# Reading an antibody interface with a DUF7344 protein

The target is a DUF7344 domain-containing protein from Halobacteria.

Target sequence: MMTHSLDACLRLVADQHRRRIIHHLRHEATGATTFDDLVEQIHRRASDSKNGPPQDRDKLAIQFHHTHLPKLADYGVVEFEHTTGTVRYHPDEQVEAVLDSLPGEVSLPNP

Starting antibody Fv, numbered sequentially along each chain: VH: EVTLKESGPALVKPTQTLTLTCTFSGFSLSTAGDSVGWIRQPPGKALEWLANISWNDIKLYNPSLKNRLTISKDTSKNQVVLTMTNMDPVDTATYYCARFERNRFGVWGQGTMVTVSS VL: DIQMTQSPSSLSASVGDRVTITCLASEDIDGYLAWYQQKPGKAPKLLIYAASNLQSGVPSRFSGSGSGTDYTLTISSLQPEDFATYYCQQSWSAPLTFGGGTKVEIK

Computed backbone of the complex, before any changes:
Amino acid sequence: MMTHSLDACLRLVADQHRRRIIHHLRHEATGATTFDDLVEQIHRRASDSKNGPPQDRDKLAIQFHHTHLPKLADYGVVEFEHTTGTVRYHPDEQVEAVLDSLPGEVSLPNP
Amino acid sequence: EVTLKESGPALVKPTQTLTLTCTFSGFSLSTAGDSVGWIRQPPGKALEWLANISWNDIKLYNPSLKNRLTISKDTSKNQVVLTMTNMDPVDTATYYCARFERNRFGVWGQGTMVTVSS
Amino acid sequence: DIQMTQSPSSLSASVGDRVTITCLASEDIDGYLAWYQQKPGKAPKLLIYAASNLQSGVPSRFSGSGSGTDYTLTISSLQPEDFATYYCQQSWSAPLTFGGGTKVEIK
Repeated sequence: MMTHSLDACLRLVADQHRRRIIHHLRHEATGATTFDDLVEQIHRRASDSKNGPPQDRDKLAIQFHHTHLPKLADYGVVEFEHTTGTVRYHPDEQVEAVLDSLPGEVSLPNP
Repeated sequence: EVTLKESGPALVKPTQTLTLTCTFSGFSLSTAGDSVGWIRQPPGKALEWLANISWNDIKLYNPSLKNRLTISKDTSKNQVVLTMTNMDPVDTATYYCARFERNRFGVWGQGTMVTVSS
Repeated sequence: DIQMTQSPSSLSASVGDRVTITCLASEDIDGYLAWYQQKPGKAPKLLIYAASNLQSGVPSRFSGSGSGTDYTLTISSLQPEDFATYYCQQSWSAPLTFGGGTKVEIK
């Protein structure tokens, strides 16, 4: 099993959407949800913000599918089953330690 | 049992630099997931966050303090040090250090009152 | 910066009353909200974290709720030791910010 560097961890969690995905998944009782539910939950929260512009759900889904879930999966913190649409969380000690020690949305130095 | 204690001068003259030390036990900043933060409270007023330093040496500062703050740690001594330059009477407050973990300040020191006066 | 607007700034209540304190964030903080209790001359004490989770050792009469920008602390049956000042605090974005406080006084 490959141990990721701190720099790799910081690059993973530097993105706001990846932090929100991890936050949502860590609080799911079963540690898993569907891709559609994940997008819907994060889209609903963004749409309820009184200070932000409405987010396009389809645009968010594209970003999750093409960028965020692949990066999370490559790191090993999620498993995405394309046939069922299941997104499963695999807690990583270093990722959670970094997130636990920082605010939810932090601009980290460029990885 | 987690404890934190602030130490430093009770009285500082305007323009001087304040140095505060937080000494803690029951956790370590070599342990993943922990940070220590500094918060101040002027008499009769609300709490104001100053700075955090994490176990992996990520430092966050309140930007309203215009680079007056420097935070550092000595992991072997279980200490965090806050330095605040160019003190002014409006900086008179009780200064707290607190353990920040899992996105909250779970344990606080008793605080130390710092008065800035001629 | 995320501004936390706490209301009311003070309230008077009797032992046994149900007390509700609200905290409004200027932006969505995604449940990254904590509630603290502070008595005169003492450090703040954590009551609620992640909007709704009760800190260990805190009585079950305290509860938190809310999402997005709107959050609430409820004391279901006020006790003599609950007369204090209460602060909300967001940990979503630096600078970490506190509400202005709600002083709960005996009626």

None of these binders was made or tested, so all structures and binding effects are predictions.

## The heavy-chain loops and CDR-L3

Q: What is the net effect on binding of heavy R102K together with heavy N103H?

A: A predicted gain, and this candidate becomes the baseline. Heavy K102 keeps the arginine's packing and backbone hydrogen bond with target D100. Heavy H103 still bonds to the backbone of target L102, but trades its backbone bond with target D100 for packing.

Elsewhere, heavy W55 gains contacts with target A97 and V98, while light W92 loses a hydrogen bond to target E105. Neither replacement can be credited alone.

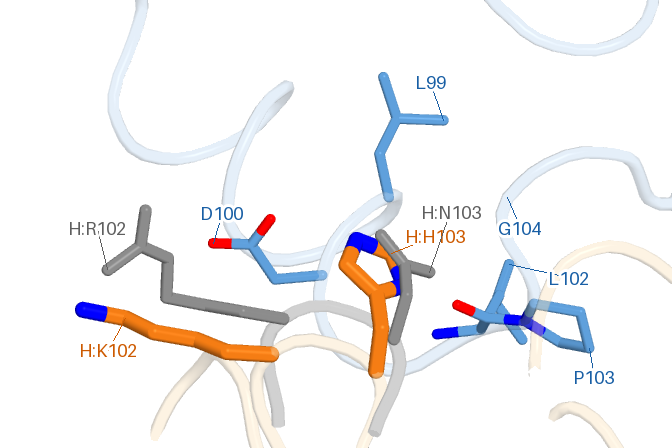
Heavy R102K and N103H, with old side chains gray and new ones orange, beside target D100, L102 and P103 in blue. Only one of the repeated predictions is pictured each time, with dashes for its possible hydrogen bonds; only those that persist from model to model count as bonds in the text.

Q: Does heavy W55K damage binding?

A: It does; predicted binding suffers greatly. The tryptophan lies against target A97 and V98 and hydrogen-bonds to target S101 and the A97 backbone. With lysine, no reliable binding arrangement emerges. A flexible, charged chain probably cannot replace a broad ring on this largely nonpolar patch of helix.

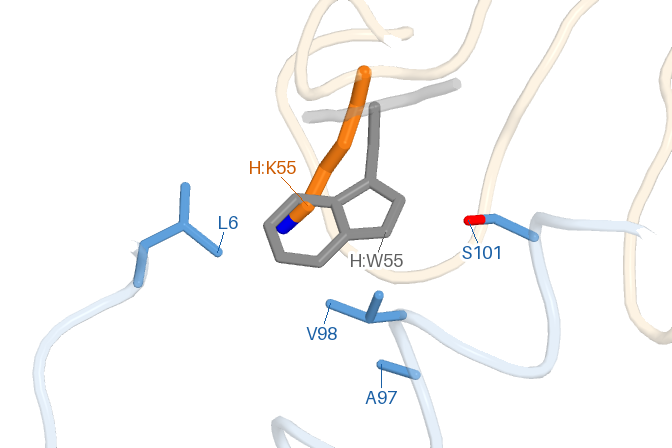
Heavy W55K beside target A97, V98 and S101.

Q: Is the candidate with heavy N56R and light W92F a better binder than the baseline?

A: No, it is predicted to be far poorer. In the baseline, heavy N56 rests on target L6, while light W92 lies along target G104 and E105, bonding backbone to backbone. The new complex is too uncertain to show whether the added charge, the smaller ring or both are responsible.

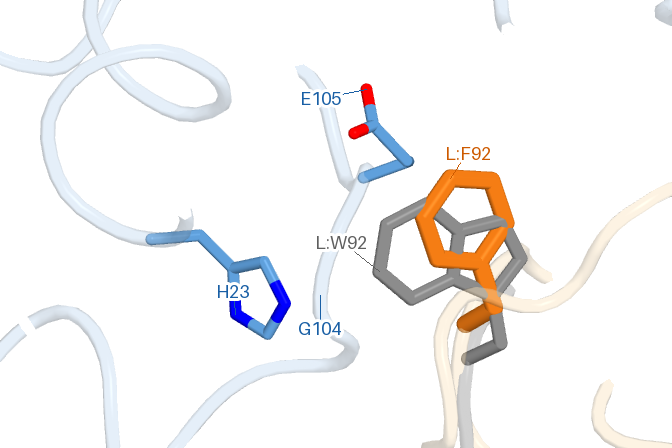
Light W92F beside target H23, G104 and E105.

Q: Does combining heavy G33A with heavy F100L strengthen, weaken or preserve binding?

A: It weakens binding sharply, by this prediction. Heavy G33 only grazes target A97, D100 and S101, whereas heavy F100 presses against target S101 and L102. Losing the ring may remove support there, but the candidate cannot be placed reliably and the two effects are entangled.

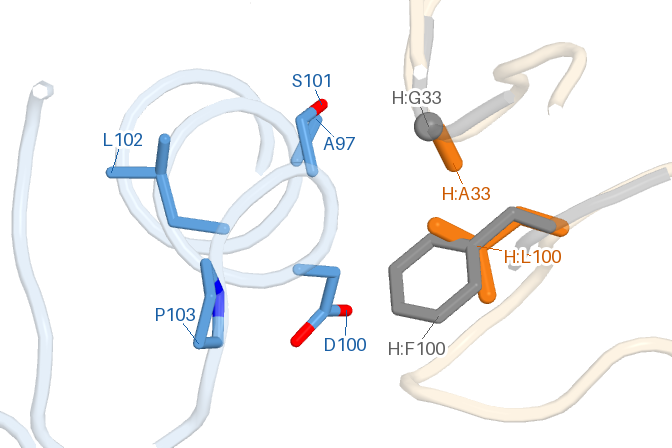
Heavy G33A and F100L beside target A97, S101 and L102.

Q: What is the net effect of heavy A32I plus light W92N?

A: A large predicted loss. Heavy A32 has only a glancing contact with target A97, and isoleucine adds branched bulk there. Asparagine removes the broad light-chain ring beside target G104 and E105. Either could matter, and there is no dependable structure to decide between them.

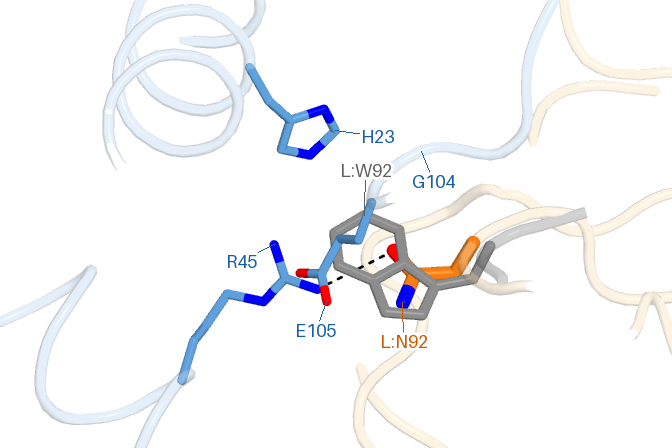
Light W92N beside target H23, R45, G104 and E105.

Q: Does heavy G33S harm binding?

A: It does; modelled binding suffers. Serine packs against target A97, which glycine hardly reaches, and light W92 regains a hydrogen bond to target E105. These added contacts do not explain the loss. Perhaps the loop needs the backbone freedom of glycine.

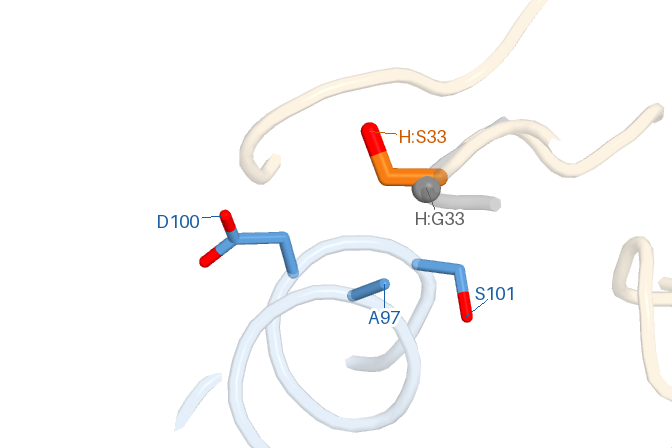
Heavy G33S beside target A97, D100 and S101.

## Around CDR-H3 and the neighbouring loops

Q: Do heavy F100Y and light D30W make a better binder?

A: Yes, by prediction, and both enter the baseline. Heavy Y100 keeps the ring's contacts with target S101 and L102 and adds a hydrogen bond to the L102 backbone.

Light D30 offers a salt bridge to target R45 and a hydrogen bond to target H23. Tryptophan gives these up and spreads across target R20, H23 and R45, whose flat side-chain groups can suit an aromatic partner. This candidate does not separate the two contributions.

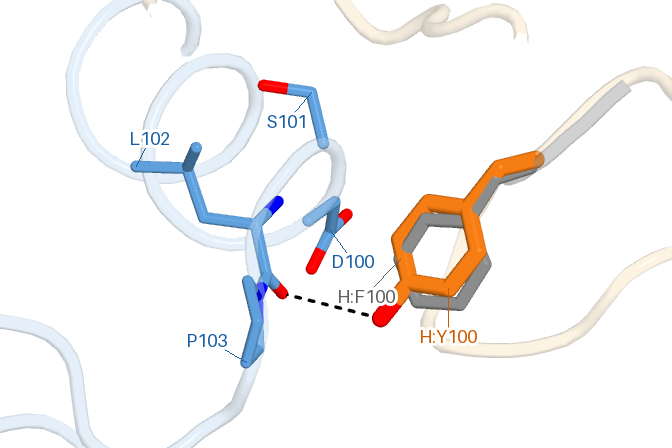
Heavy F100Y beside target S101, L102 and P103.

Q: Does heavy G33A alone strengthen, weaken or preserve binding?

A: It weakens computed binding. Like serine, alanine makes closer contact with target A97 and still fares worse. Since polar and nonpolar replacements both lose, the position may need glycine's flexibility or tiny size.

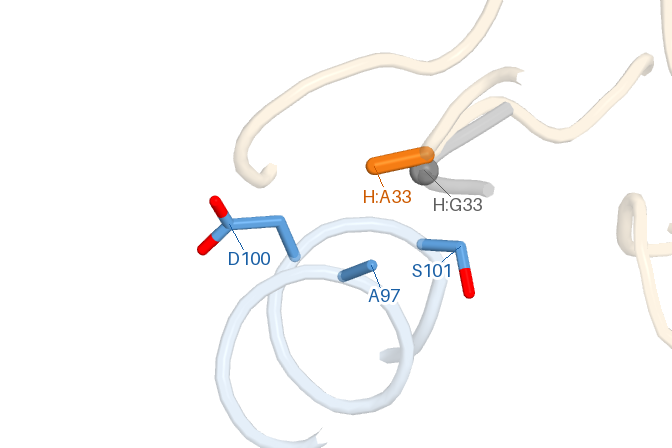
Heavy G33A beside target A97, D100 and S101.

Q: What is the net effect of heavy Y100L with light W92S?

A: A steep loss in expected binding. The candidate removes one ring from beside target S101 and L102 and another from beside target G104 and E105. No convincing complex forms in the prediction, suggesting that this stretch needs at least one of those rings.

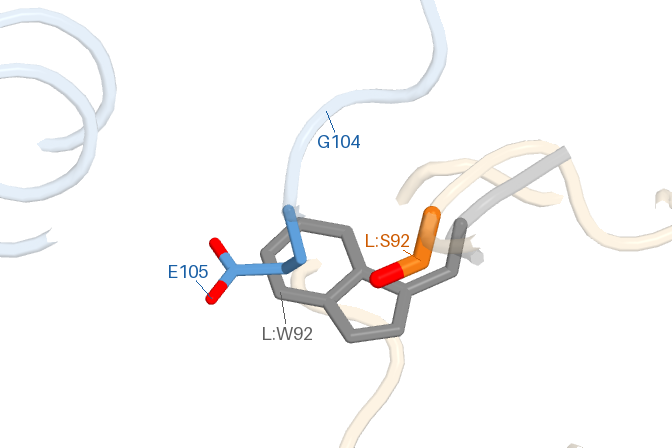
Light W92S beside target G104 and E105.

Q: Does heavy K102G damage binding?

A: Yes, severely, according to the prediction. The backbone hydrogen bond to target D100 survives, but the packing against that residue disappears. A long side chain, such as lysine or the original arginine, seems to matter. Glycine may also loosen the loop.

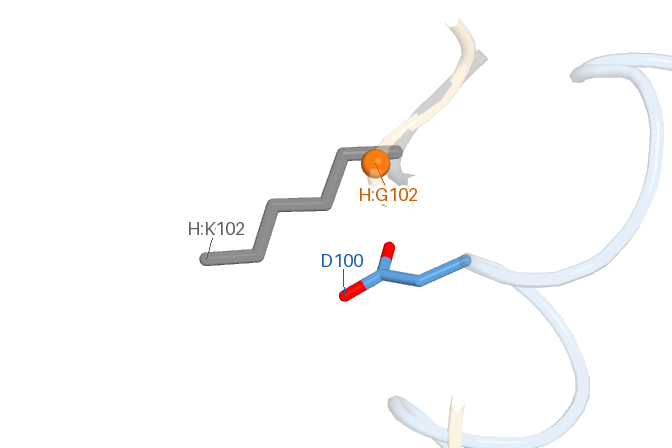
Heavy K102G beside target D100.

Q: Is the light S91L candidate a better binder than the baseline?

A: No, they are predicted to be on par, and serine stays. Both residues bond to target G104 through the backbone, which may explain the tolerance. Heavy H103 gains contacts with target L99 and P103 without a clear benefit.

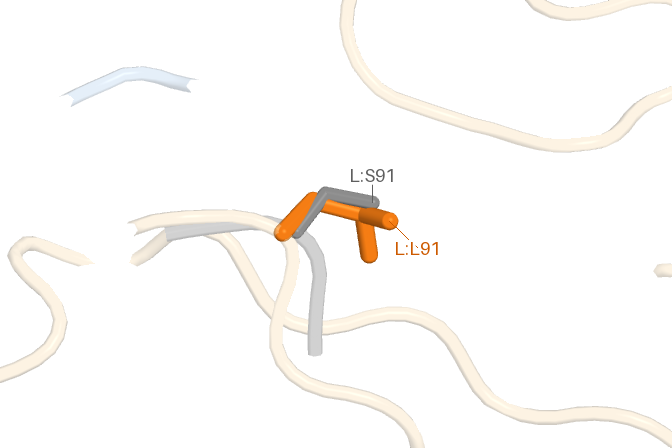
Light S91L, with no target residue near enough to draw.

## CDR-H2, CDR-L1 and the target helices

Q: Does heavy N56F strengthen, weaken or preserve binding?

A: It strengthens predicted binding and joins the baseline. Asparagine now only brushes target L6, L10, V98 and S101, whereas phenylalanine settles against target L10, V98 and L102. A nonpolar ring probably fills this hydrophobic patch better than a short amide. Heavy I58 also reaches target P109, and heavy H103 recovers its backbone bond with target D100.

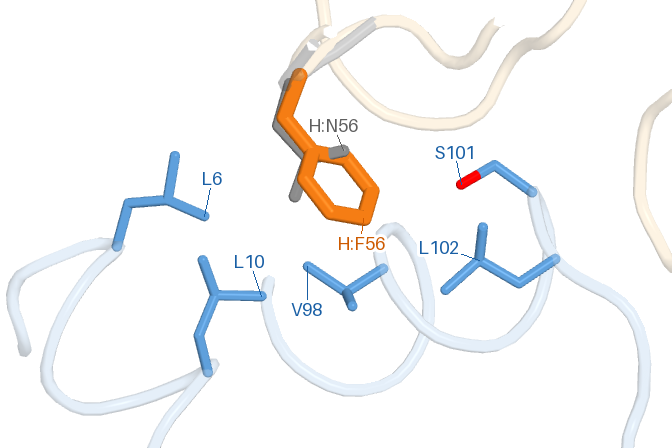
Heavy N56F beside target L6, L10, V98 and L102.

Q: What is the net effect of light W30D, which restores the starting residue?

A: A predicted loss. Tryptophan covers target R20, H23, I42 and R45, while aspartate offers just a hydrogen bond to target H23. A new contact between heavy F56 and target L6 does not compensate. Coverage appears more useful here than negative charge, despite the nearby arginines.

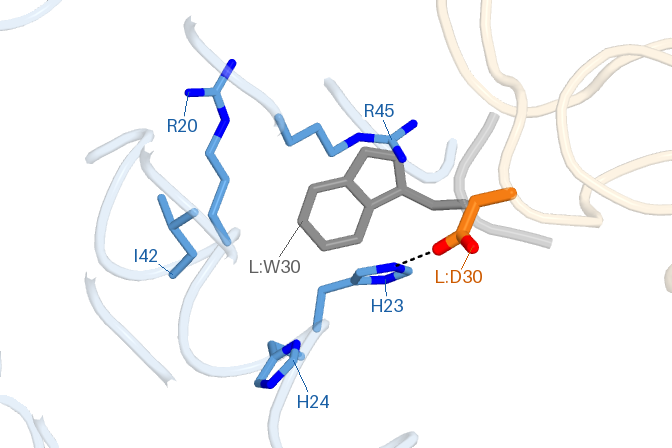
Light W30D beside target R20, H23, I42 and R45.

Q: Does light Y32F damage binding?

A: It doesn't; computed binding improves, and the replacement is kept. The ring stays against target H23 and G104, while the hydrogen bond to H23 goes. The contacts alone do not explain the gain, though that bond may not repay the cost of stripping water from the hydroxyl.

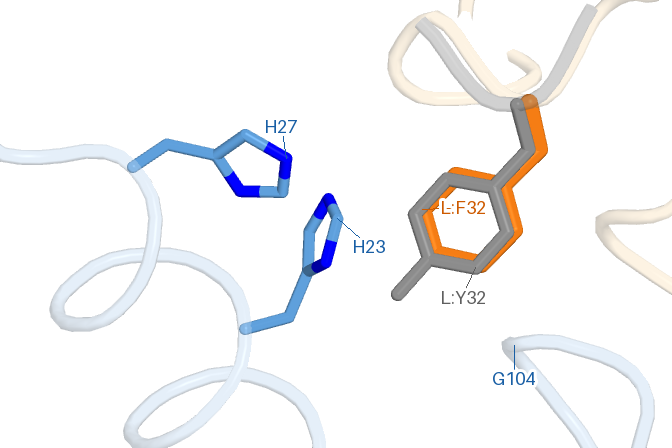
Light Y32F beside target H23, H27 and G104.

## CDR-L3 and CDR-H1

Q: Does light W92V make a better binder?

A: No, a much poorer one is predicted. Tryptophan contacts target R20, H23, G104 and E105, with backbone bonds to the last two. Valine scarcely reaches G104 and E105.

Heavy Y100 and H103 also lose their bonds to target L102, and Y100 its packing there, although heavy N52 and Y100 now meet target P103. The tryptophan therefore seems to help position the target loop for both chains.

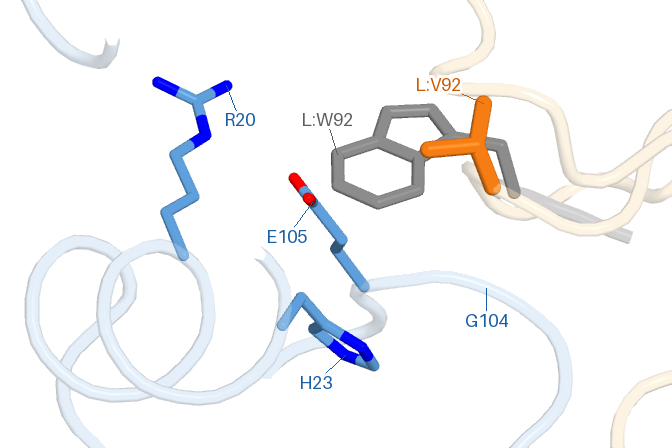
Light W92V beside target R20, H23, G104 and E105.

Q: Does heavy D34A strengthen, weaken or preserve binding?

A: It roughly preserves predicted binding, and the baseline keeps aspartate. Either residue merely skims target S101, so the charge probably contributes little.

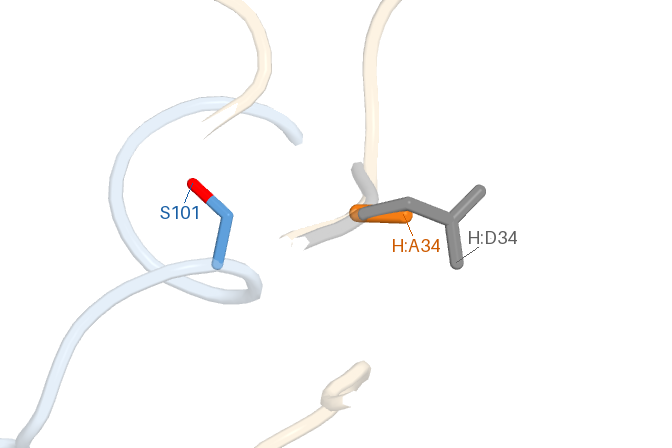
Heavy D34A beside target S101.

## The whole interface

The best design carries heavy N56F, F100Y, R102K and N103H with light D30W and Y32F. It is predicted to bind far better than the start, with a confidently modelled interface.

Final sequence: VH: EVTLKESGPALVKPTQTLTLTCTFSGFSLSTAGDSVGWIRQPPGKALEWLANISWFDIKLYNPSLKNRLTISKDTSKNQVVLTMTNMDPVDTATYYCARYEKHRFGVWGQGTMVTVSS VL: DIQMTQSPSSLSASVGDRVTITCLASEDIWGFLAWYQQKPGKAPKLLIYAASNLQSGVPSRFSGSGSGTDYTLTISSLQPEDFATYYCQQSWSAPLTFGGGTKVEIK

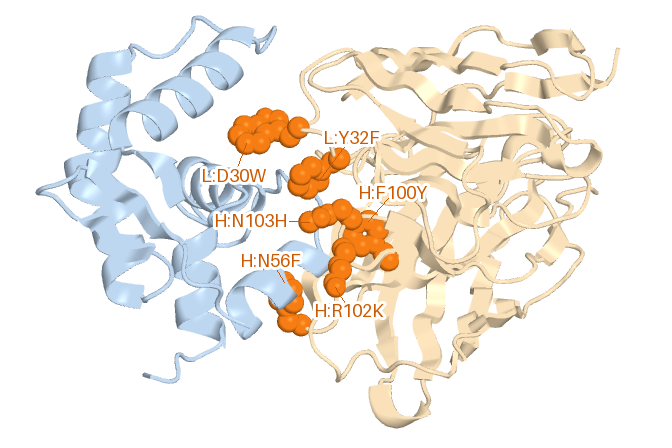
The final complex, with the target pale blue, the binder pale orange and the replaced side chains as orange spheres.

The predictions favor a binder that holds the target from D100 to E105 through backbone hydrogen bonds, supplied by heavy S35, Y100, K102 and H103 and light S91 and W92. Side chains matter alongside those bonds: light 92 favors tryptophan, and heavy 102 a long residue such as lysine.

On the helices, they favor aromatic coverage. Heavy W55 and F56 cover the patch around target L10, A97 and V98, while light W30 and F32 gather around target H23, and light D28 pairs with target R45.

They disfavor adding a side chain at heavy G33, putting lysine at heavy 55 or glycine at heavy 102, and shrinking either light-chain tryptophan at the interface.